# Side-chain replacements in a nanobody designed against a helix-turn-helix protein

## The starting interface

The starting design was a nanobody (VHH) directed at a helix-turn-helix protein from Flavobacteriaceae. Structures and outcomes alike came from computation, and no affinity was measured.

Target sequence: MKTDSIILLKLIGRRIKELREQKNLSQLQLANEVDLSKTHLGRIERAESNVTVESLTRIANYFEVRITYFFESEE

Starting nanobody: QVQLQESGGGLVQPGGSLTLSCAASGYTDGIAYYGWFRQAPGKENEGVAAIVVEDGRPTYADSVKGRFTISRDNAKDTVYLRMNSLKPEDTAIYYCASVDLSGWSSPILFYWGQGTQVTVSS

This is the structural model for those sequences.
Amino acid sequence: MKTDSIILLKLIGRRIKELREQKNLSQLQLANEVDLSKTHLGRIERAESNVTVESLTRIANYFEVRITYFFESEE
Amino acid sequence: QVQLQESGGGLVQPGGSLTLSCAASGYTDGIAYYGWFRQAPGKENEGVAAIVVEDGRPTYADSVKGRFTISRDNAKDTVYLRMNSLKPEDTAIYYCASVDLSGWSSPILFYWGQGTQVTVSS
Repeated sequence: MKTDSIILLKLIGRRIKELREQKNLSQLQLANEVDLSKTHLGRIERAESNVTVESLTRIANYFEVRITYFFESEE
Repeated sequence: QVQLQESGGGLVQPGGSLTLSCAASGYTDGIAYYGWFRQAPGKENEGVAAIVVEDGRPTYADSVKGRFTISRDNAKDTVYLRMNSLKPEDTAIYYCASVDLSGWSSPILFYWGQGTQVTVSS
């Protein structure tokens, strides 16, 4: 397993969690809005599974950010 | 398939400058993002700088803002990290990474180089 890819998956998951918590949403609430199961969203946030471009785009659209937001360096 | 090759690392004194290069080759048309990451001994990897291919917009970690500049040469598929005012805490292996977003139903694809060492020491 490529260790370097997990770094980007962790970044994506952390940024999703940050956006979700800023809006005071549970994982279930967000998952329902973006057509994912709560379990799948949880695994994405914990970097336990990859995400498709489609799913990440739905999340980006819900939060009104560009999809590249999830890969940008913080601050 | 994409290959990334970093170059330009080395030993510099505090206050010095280096420019790192990341040459991308292969099927690069789907790459939407390039980033620089670094790993210091005993520390986790951290993002340093990133550039969005579509509009060239850079972002930086707070620890390098004002000192580092990321840029991209579209004609050469090459990304640069110009590092000024280097400090001992910038010592790390620097990695170039890219993200391919062209596959709608596919998992996101990540490509990494092998890294280049930057050492800042008296």

Residues are numbered sequentially along each chain, without an antibody numbering scheme. The binder's CDR3 lay across a largely hydrophobic surface that included target Leu8, Leu9, Val53, Ile67 and Phe71, and formed backbone hydrogen bonds with target Val51, Val53 and Glu54. Framework residues met the target's N-terminal helix, while CDR2 faced target Arg66 and the acidic C-terminal tail. Each mutant was made from, and compared with, the best design to that point, called the baseline.

## The N-terminal helix and the surface around target Phe71

Due to the replacement of binder phenylalanine 110 to methionine, the predicted interaction was undermined. Phe110 had packed against target Ser5, Leu8, Leu9 and Ile12, and the mutant could not be placed reliably on the target. A flexible methionine may fill this site less well than a rigid ring. The baseline was retained.

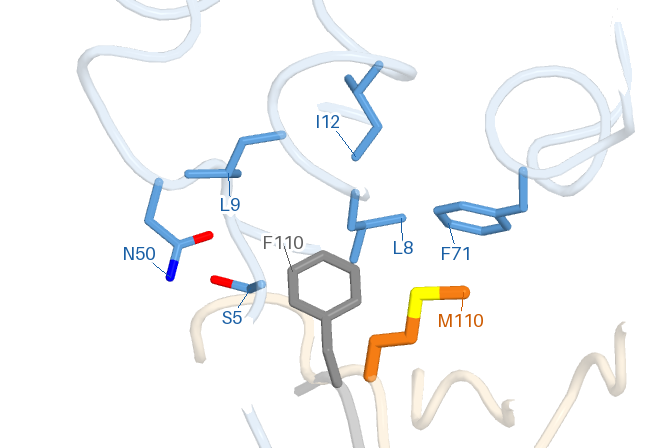
Binder phenylalanine 110 to methionine, with the old side chain in gray, the new one in orange and target residues, including Leu8, Leu9 and Ile12, in blue. Here and below, any dashes link polar atoms that lie close in one sampled model; the description keeps to bonds found in a majority of the models.

Predicted binding, given binder tyrosine 33 to leucine and alanine 50 to threonine, rose sharply, and this mutant became the baseline. Leu33 gave up the tyrosine's hydrogen bond to the backbone of target Phe71 but still packed against that residue and reached Thr68. Thr50 rested on target Glu72 and Ser73, where alanine had made only glancing contact. Elsewhere, binder Trp112 gained a hydrogen bond to target Ser5, while binder Trp104 and Phe110 lost packing with target Val53 and Ile12, respectively. A closer fit near the tail may explain the gain, although the two replacements were not separated.

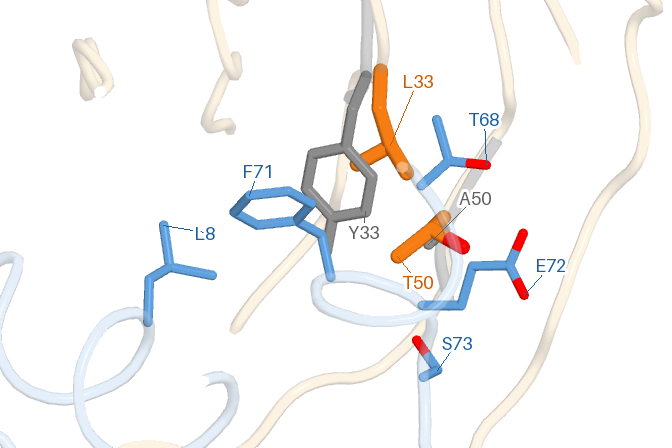
Binder tyrosine 33 to leucine and alanine 50 to threonine, with target Thr68, Phe71, Glu72 and Ser73.

## Target Arg66 and the CDR3 contact surface

The mutant combining binder aspartate 55 to glutamate with serine 106 to histidine was predicted to bind worse and was dropped. Glu55 kept the negative charge but lost the salt bridge to target Arg66, whereas His106 preserved the backbone hydrogen bond to target Val53. The longer acid may have been poorly positioned, though a cost from histidine could not be excluded.

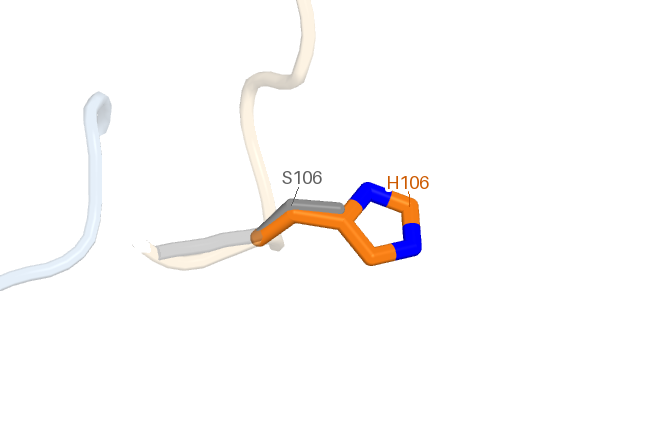
Binder serine 106 to histidine, with no target residue near enough to be drawn.

The computed result for binder leucine 101 to aspartate, glycine 103 to asparagine, serine 105 to asparagine and phenylalanine 110 to aspartate was much weaker binding. No dependable pose emerged, and the baseline stood. Leu101 had packed against target Val53, Ile67 and Phe71, and Phe110 against Ser5, Leu8, Leu9 and Phe71, while the other two positions had only grazed the target. Burying carboxylates on such nonpolar surfaces is costly and was the likeliest cause.

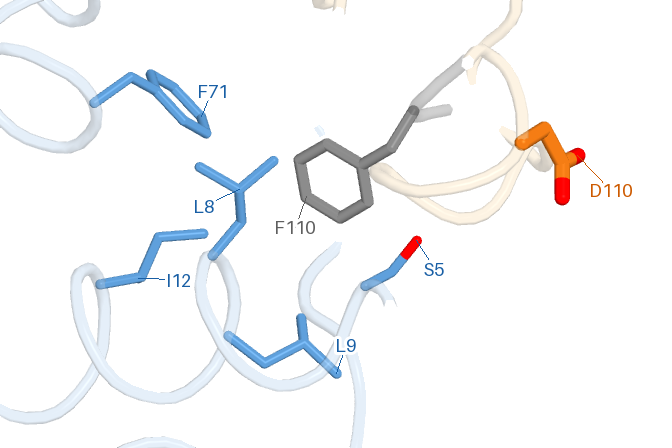
Binder phenylalanine 110 to aspartate, laid onto the earlier design's pose, with target Leu8, Leu9, Ile12 and Phe71.

Binder leucine 33 to isoleucine, together with aspartate 55 to glutamine, was a predicted regression from the baseline and was set aside. Ile33 still packed against target Thr68 and Phe71, but neutral Gln55 scarcely reached Arg66, and binder Trp112 lost its hydrogen bond and packing with target Ser5. Either loss could have contributed.

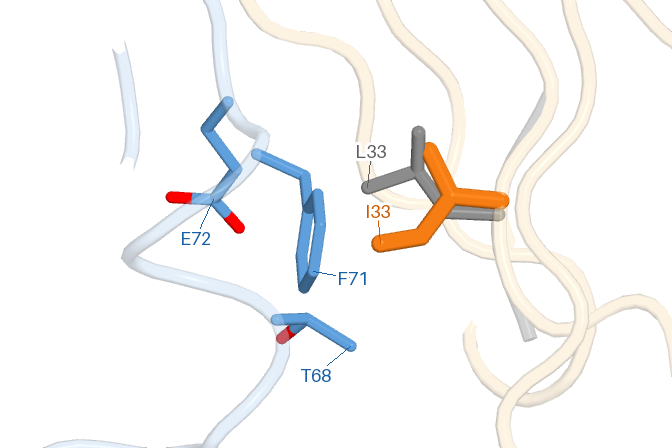
Binder leucine 33 to isoleucine, with target Thr68, Phe71 and Glu72.

With binder serine 106 to alanine, the predicted affinity stayed about where it was, and serine was retained. The hydrogen bond to target Val53 ran between the two backbones and survived, suggesting that the serine hydroxyl contributed little.

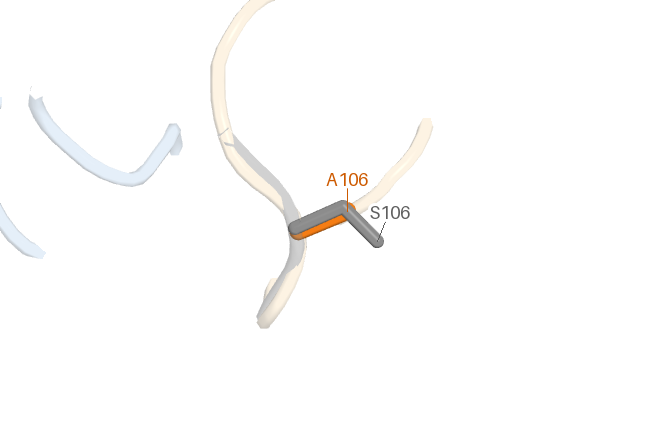
Binder serine 106 to alanine, with no target residue within drawing range.

Due to binder leucine 101 to serine and phenylalanine 110 to tryptophan, the modelled interaction was severely undermined, and neither was kept. The mutant had no trustworthy placement. Serine probably left the patch at target Val53, Ile67 and Phe71 underfilled, and tryptophan may have crowded target Leu8 and Leu9, but their individual effects were unresolved.

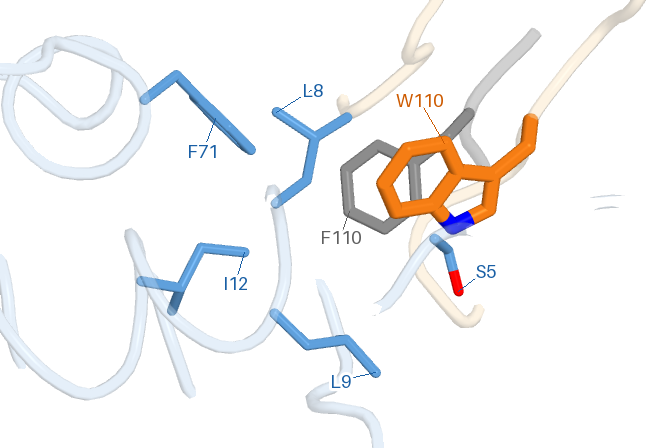
Binder phenylalanine 110 to tryptophan, with target Leu8, Leu9, Ile12 and Phe71.

Predicted binding, given binder leucine 33 to threonine and tryptophan 104 to proline, dropped, so the baseline remained. The smaller, more polar Thr33 only brushed target Thr68 and Phe71. Pro104 kept the backbone hydrogen bond with target Glu54 but lost the tryptophan's side-chain hydrogen bond to it and the packing against Glu54 and Thr57. Binder Pro107 also came away from target Asn50. The reduced coverage at both sites plausibly accounted for the decline.

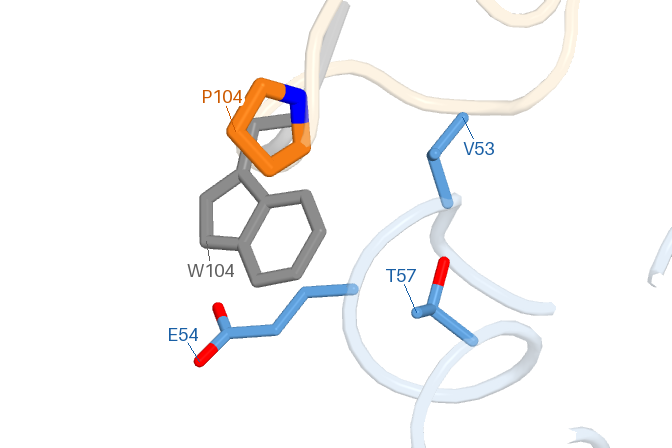
Binder tryptophan 104 to proline, with target Val53, Glu54 and Thr57.

## The acidic tail and the adjoining hydrophobic patch

The binder threonine 59 to arginine mutant was predicted to bind better and became the baseline. Arginine gave up a hydrogen bond to the backbone of target Ser73 but packed along both Glu72 and Ser73, and binder Leu33 and Val52 gained contact with target Glu72. A long, positive side chain probably suited the acidic tail, although it formed no salt bridge.

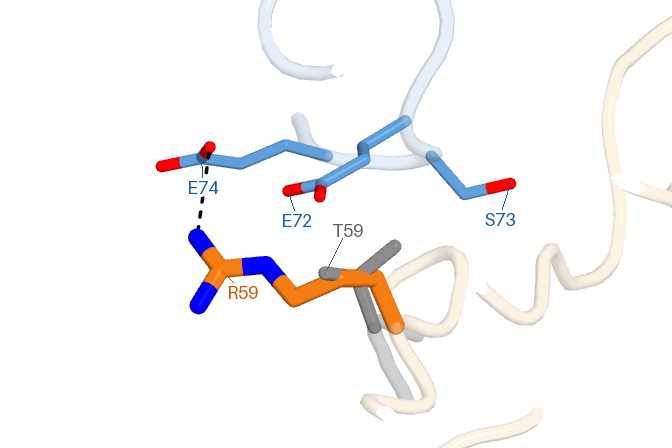
Binder threonine 59 to arginine, with target Glu72, Ser73 and Glu74.

For binder leucine 101 to isoleucine, computed binding was essentially unaltered, and the baseline kept leucine. Isoleucine lost contact with target Phe71 but still packed against Val53 and Ile67, so either aliphatic shape appeared adequate.

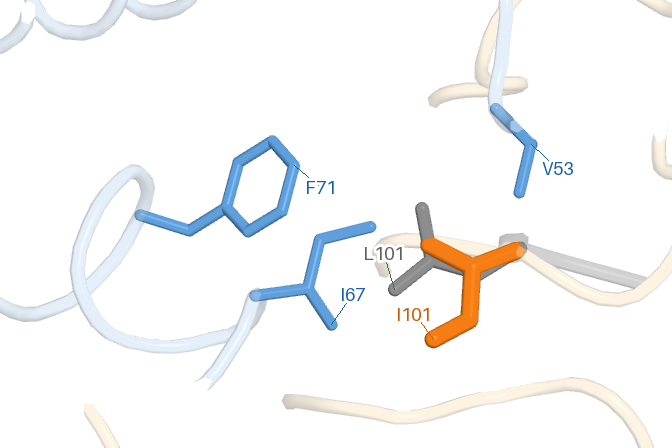
Binder leucine 101 to isoleucine, with target Val53, Ile67 and Phe71.

Binder threonine 50 to alanine, arginine 59 to threonine, serine 105 to aspartate and isoleucine 108 to valine together gave a large predicted regression from the baseline and were discarded. Ala50 lost the packing on target Glu72 and Ser73 and the hydrogen bonds that Thr50 had by then formed with Ser73. Thr59 reversed the preceding gain, and Asp105 placed a negative charge near target Glu54. Val108 kept its backbone hydrogen bonds but no longer packed against target Val51, Val53 or Leu56. Binder Trp112 also lost its hydrogen bond to target Ser5. Several of these costs probably accumulated.

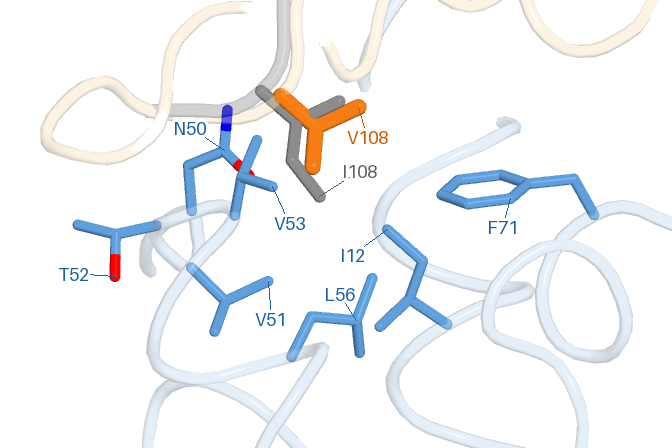
Binder isoleucine 108 to valine, with target Val51, Val53, Leu56 and Phe71.

With binder leucine 33 to aspartate, tryptophan 104 to arginine, isoleucine 108 to alanine and phenylalanine 110 to tryptophan, the predicted affinity fell steeply. No credible pose was obtained, and the baseline held. All four original side chains had packed against the target. An acid beside target Phe71 and Glu72, or a cavity over target Val51, Val53 and Leu56, could have been damaging, but no single cause was identifiable.

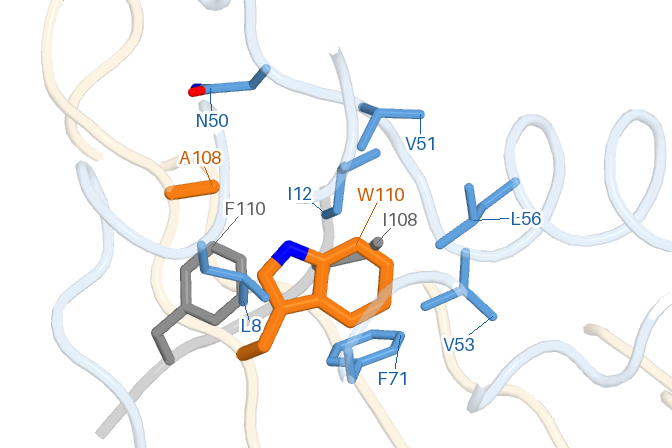
Binder phenylalanine 110 to tryptophan and isoleucine 108 to alanine, with target Leu8, Val53, Leu56 and Phe71.

Due to binder arginine 57 to histidine, arginine 59 to lysine, leucine 101 to isoleucine and leucine 109 to lysine, the predicted interaction was reinforced, and all four entered the baseline. His57 largely withdrew from the interface, giving up a salt bridge with target Glu72 but also ending a like-charge approach to Arg66. Lys59 kept the packing on target Glu72 and Ser73 and extended it to Glu75. Ile101 behaved as it had alone, and position 109 made no lasting contact before or after. Relieved repulsion and wider coverage of the tail were plausible explanations, though neither was isolated.

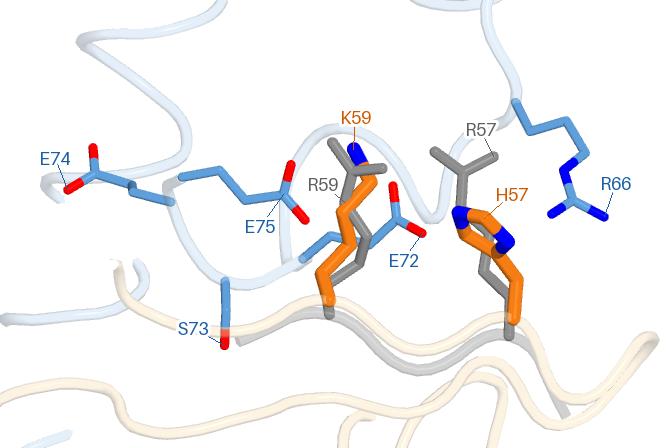
Binder arginine 59 to lysine and arginine 57 to histidine, with target Arg66, Glu72, Ser73 and Glu75.

## The CDR1, CDR2 and CDR3 contacts around target Phe71 and Val53

Predicted binding, given binder leucine 33 to tyrosine and glutamate 54 to leucine, dropped sharply, and the mutant was not adopted. Tyr33 restored the hydrogen bond to the backbone of target Phe71 but lacked leucine's contact with Glu72, and binder Thr50 lost its backbone hydrogen bond to target Ser73. Binder position 54 had no persistent contact in either form. Meanwhile, binder Lys59 gained a salt bridge with target Glu72, and binder Phe110 regained target Ile12. The bulkier ring may have displaced the tail, but these mixed changes did not explain the size of the loss.

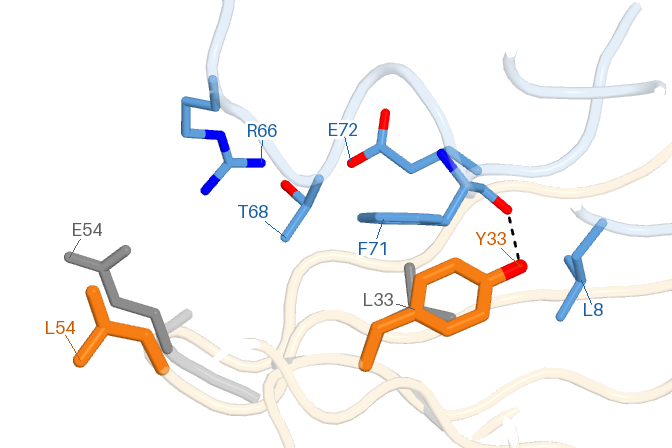
Binder leucine 33 to tyrosine and glutamate 54 to leucine, with target Arg66, Thr68, Phe71 and Glu72.

The binder serine 106 to aspartate mutant showed no clear predicted gain or loss and was not carried forward. The backbone hydrogen bond with target Val53 again persisted, consistent with a side chain that pointed away from the target.

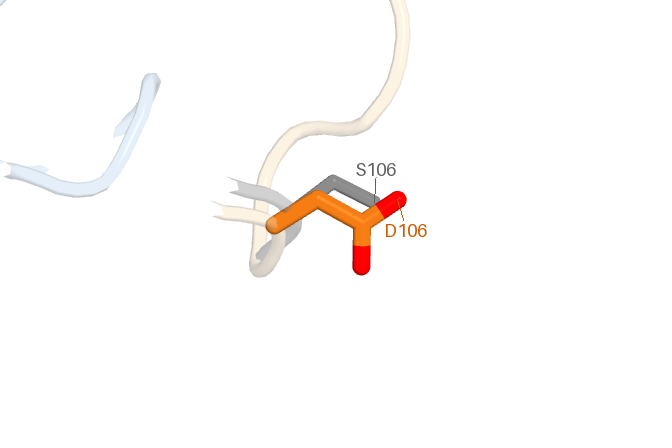
Binder serine 106 to aspartate, with no target residue close enough to appear.

For binder aspartate 55 to tyrosine and isoleucine 108 to valine, computed binding was about the same, leaving the baseline in place. Tyr55 exchanged the salt bridge with target Arg66 for a hydrogen bond and packing. Val108 kept its backbone hydrogen bonds and its contact with target Val53 and Phe71, but lost Val51 and Leu56. Binder Asp62 also left target Glu75. Both replacements may have been tolerated, or their effects may have cancelled.

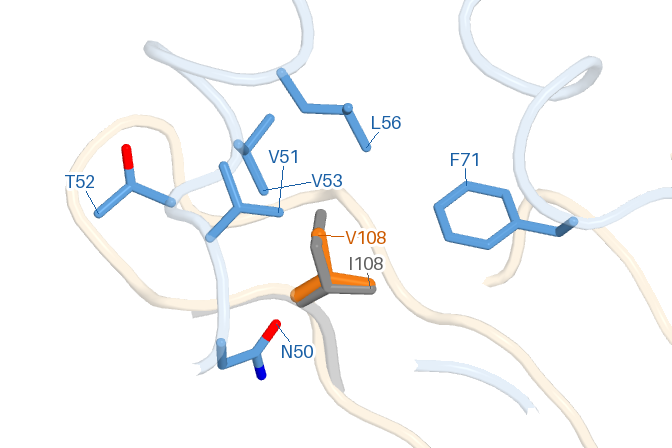
Binder isoleucine 108 to valine, with target Val51, Val53, Leu56 and Phe71.

## The final complex and the target's preferences

The best design differed from the start by Leu33, Thr50, His57, Lys59, Ile101 and Lys109. It was predicted to bind far better than the starting nanobody, with a confidently modelled interface.

Final nanobody: QVQLQESGGGLVQPGGSLTLSCAASGYTDGIALYGWFRQAPGKENEGVATIVVEDGHPKYADSVKGRFTISRDNAKDTVYLRMNSLKPEDTAIYYCASVDISGWSSPIKFYWGQGTQVTVSS

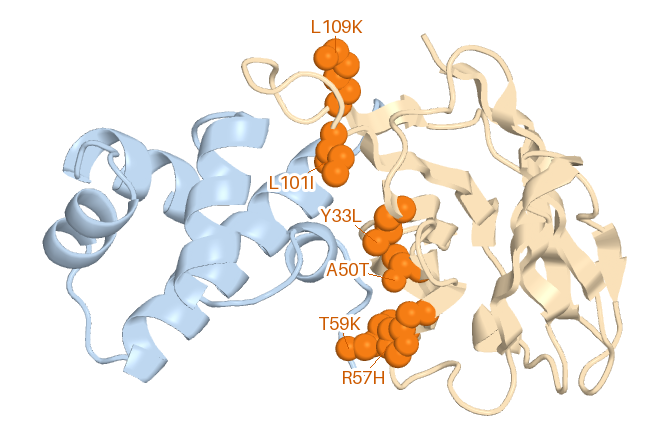
The whole final complex, with the target in pale blue, the binder in pale orange and side chains that differ from the start as orange spheres.

The predictions favored a well-fitted hydrophobic CDR3. This meant phenylalanine at binder position 110 against target Leu8, Leu9 and Phe71, leucine or isoleucine at 101 against target Val53 and Ile67, and isoleucine or possibly valine at 108. Binder Trp104 covered target Glu54 and Thr57, and framework Phe37 and Trp112 held the N-terminal helix. Binder position 106 contributed through its backbone and accepted serine, alanine or aspartate.

Along the tail, the predictions favored binder Leu33 together with Thr50, and a long basic residue at 59. Target Arg66 appeared to want a partner that engaged it directly, such as binder Asp55 or perhaps tyrosine, and possibly no positive neighbor at binder position 57.

They disfavored replacing binder Phe110, even with methionine. Small polar or charged residues at binder positions 33 and 101, and glutamate or glutamine at 55, also seemed best avoided, although that evidence came only from combined replacements.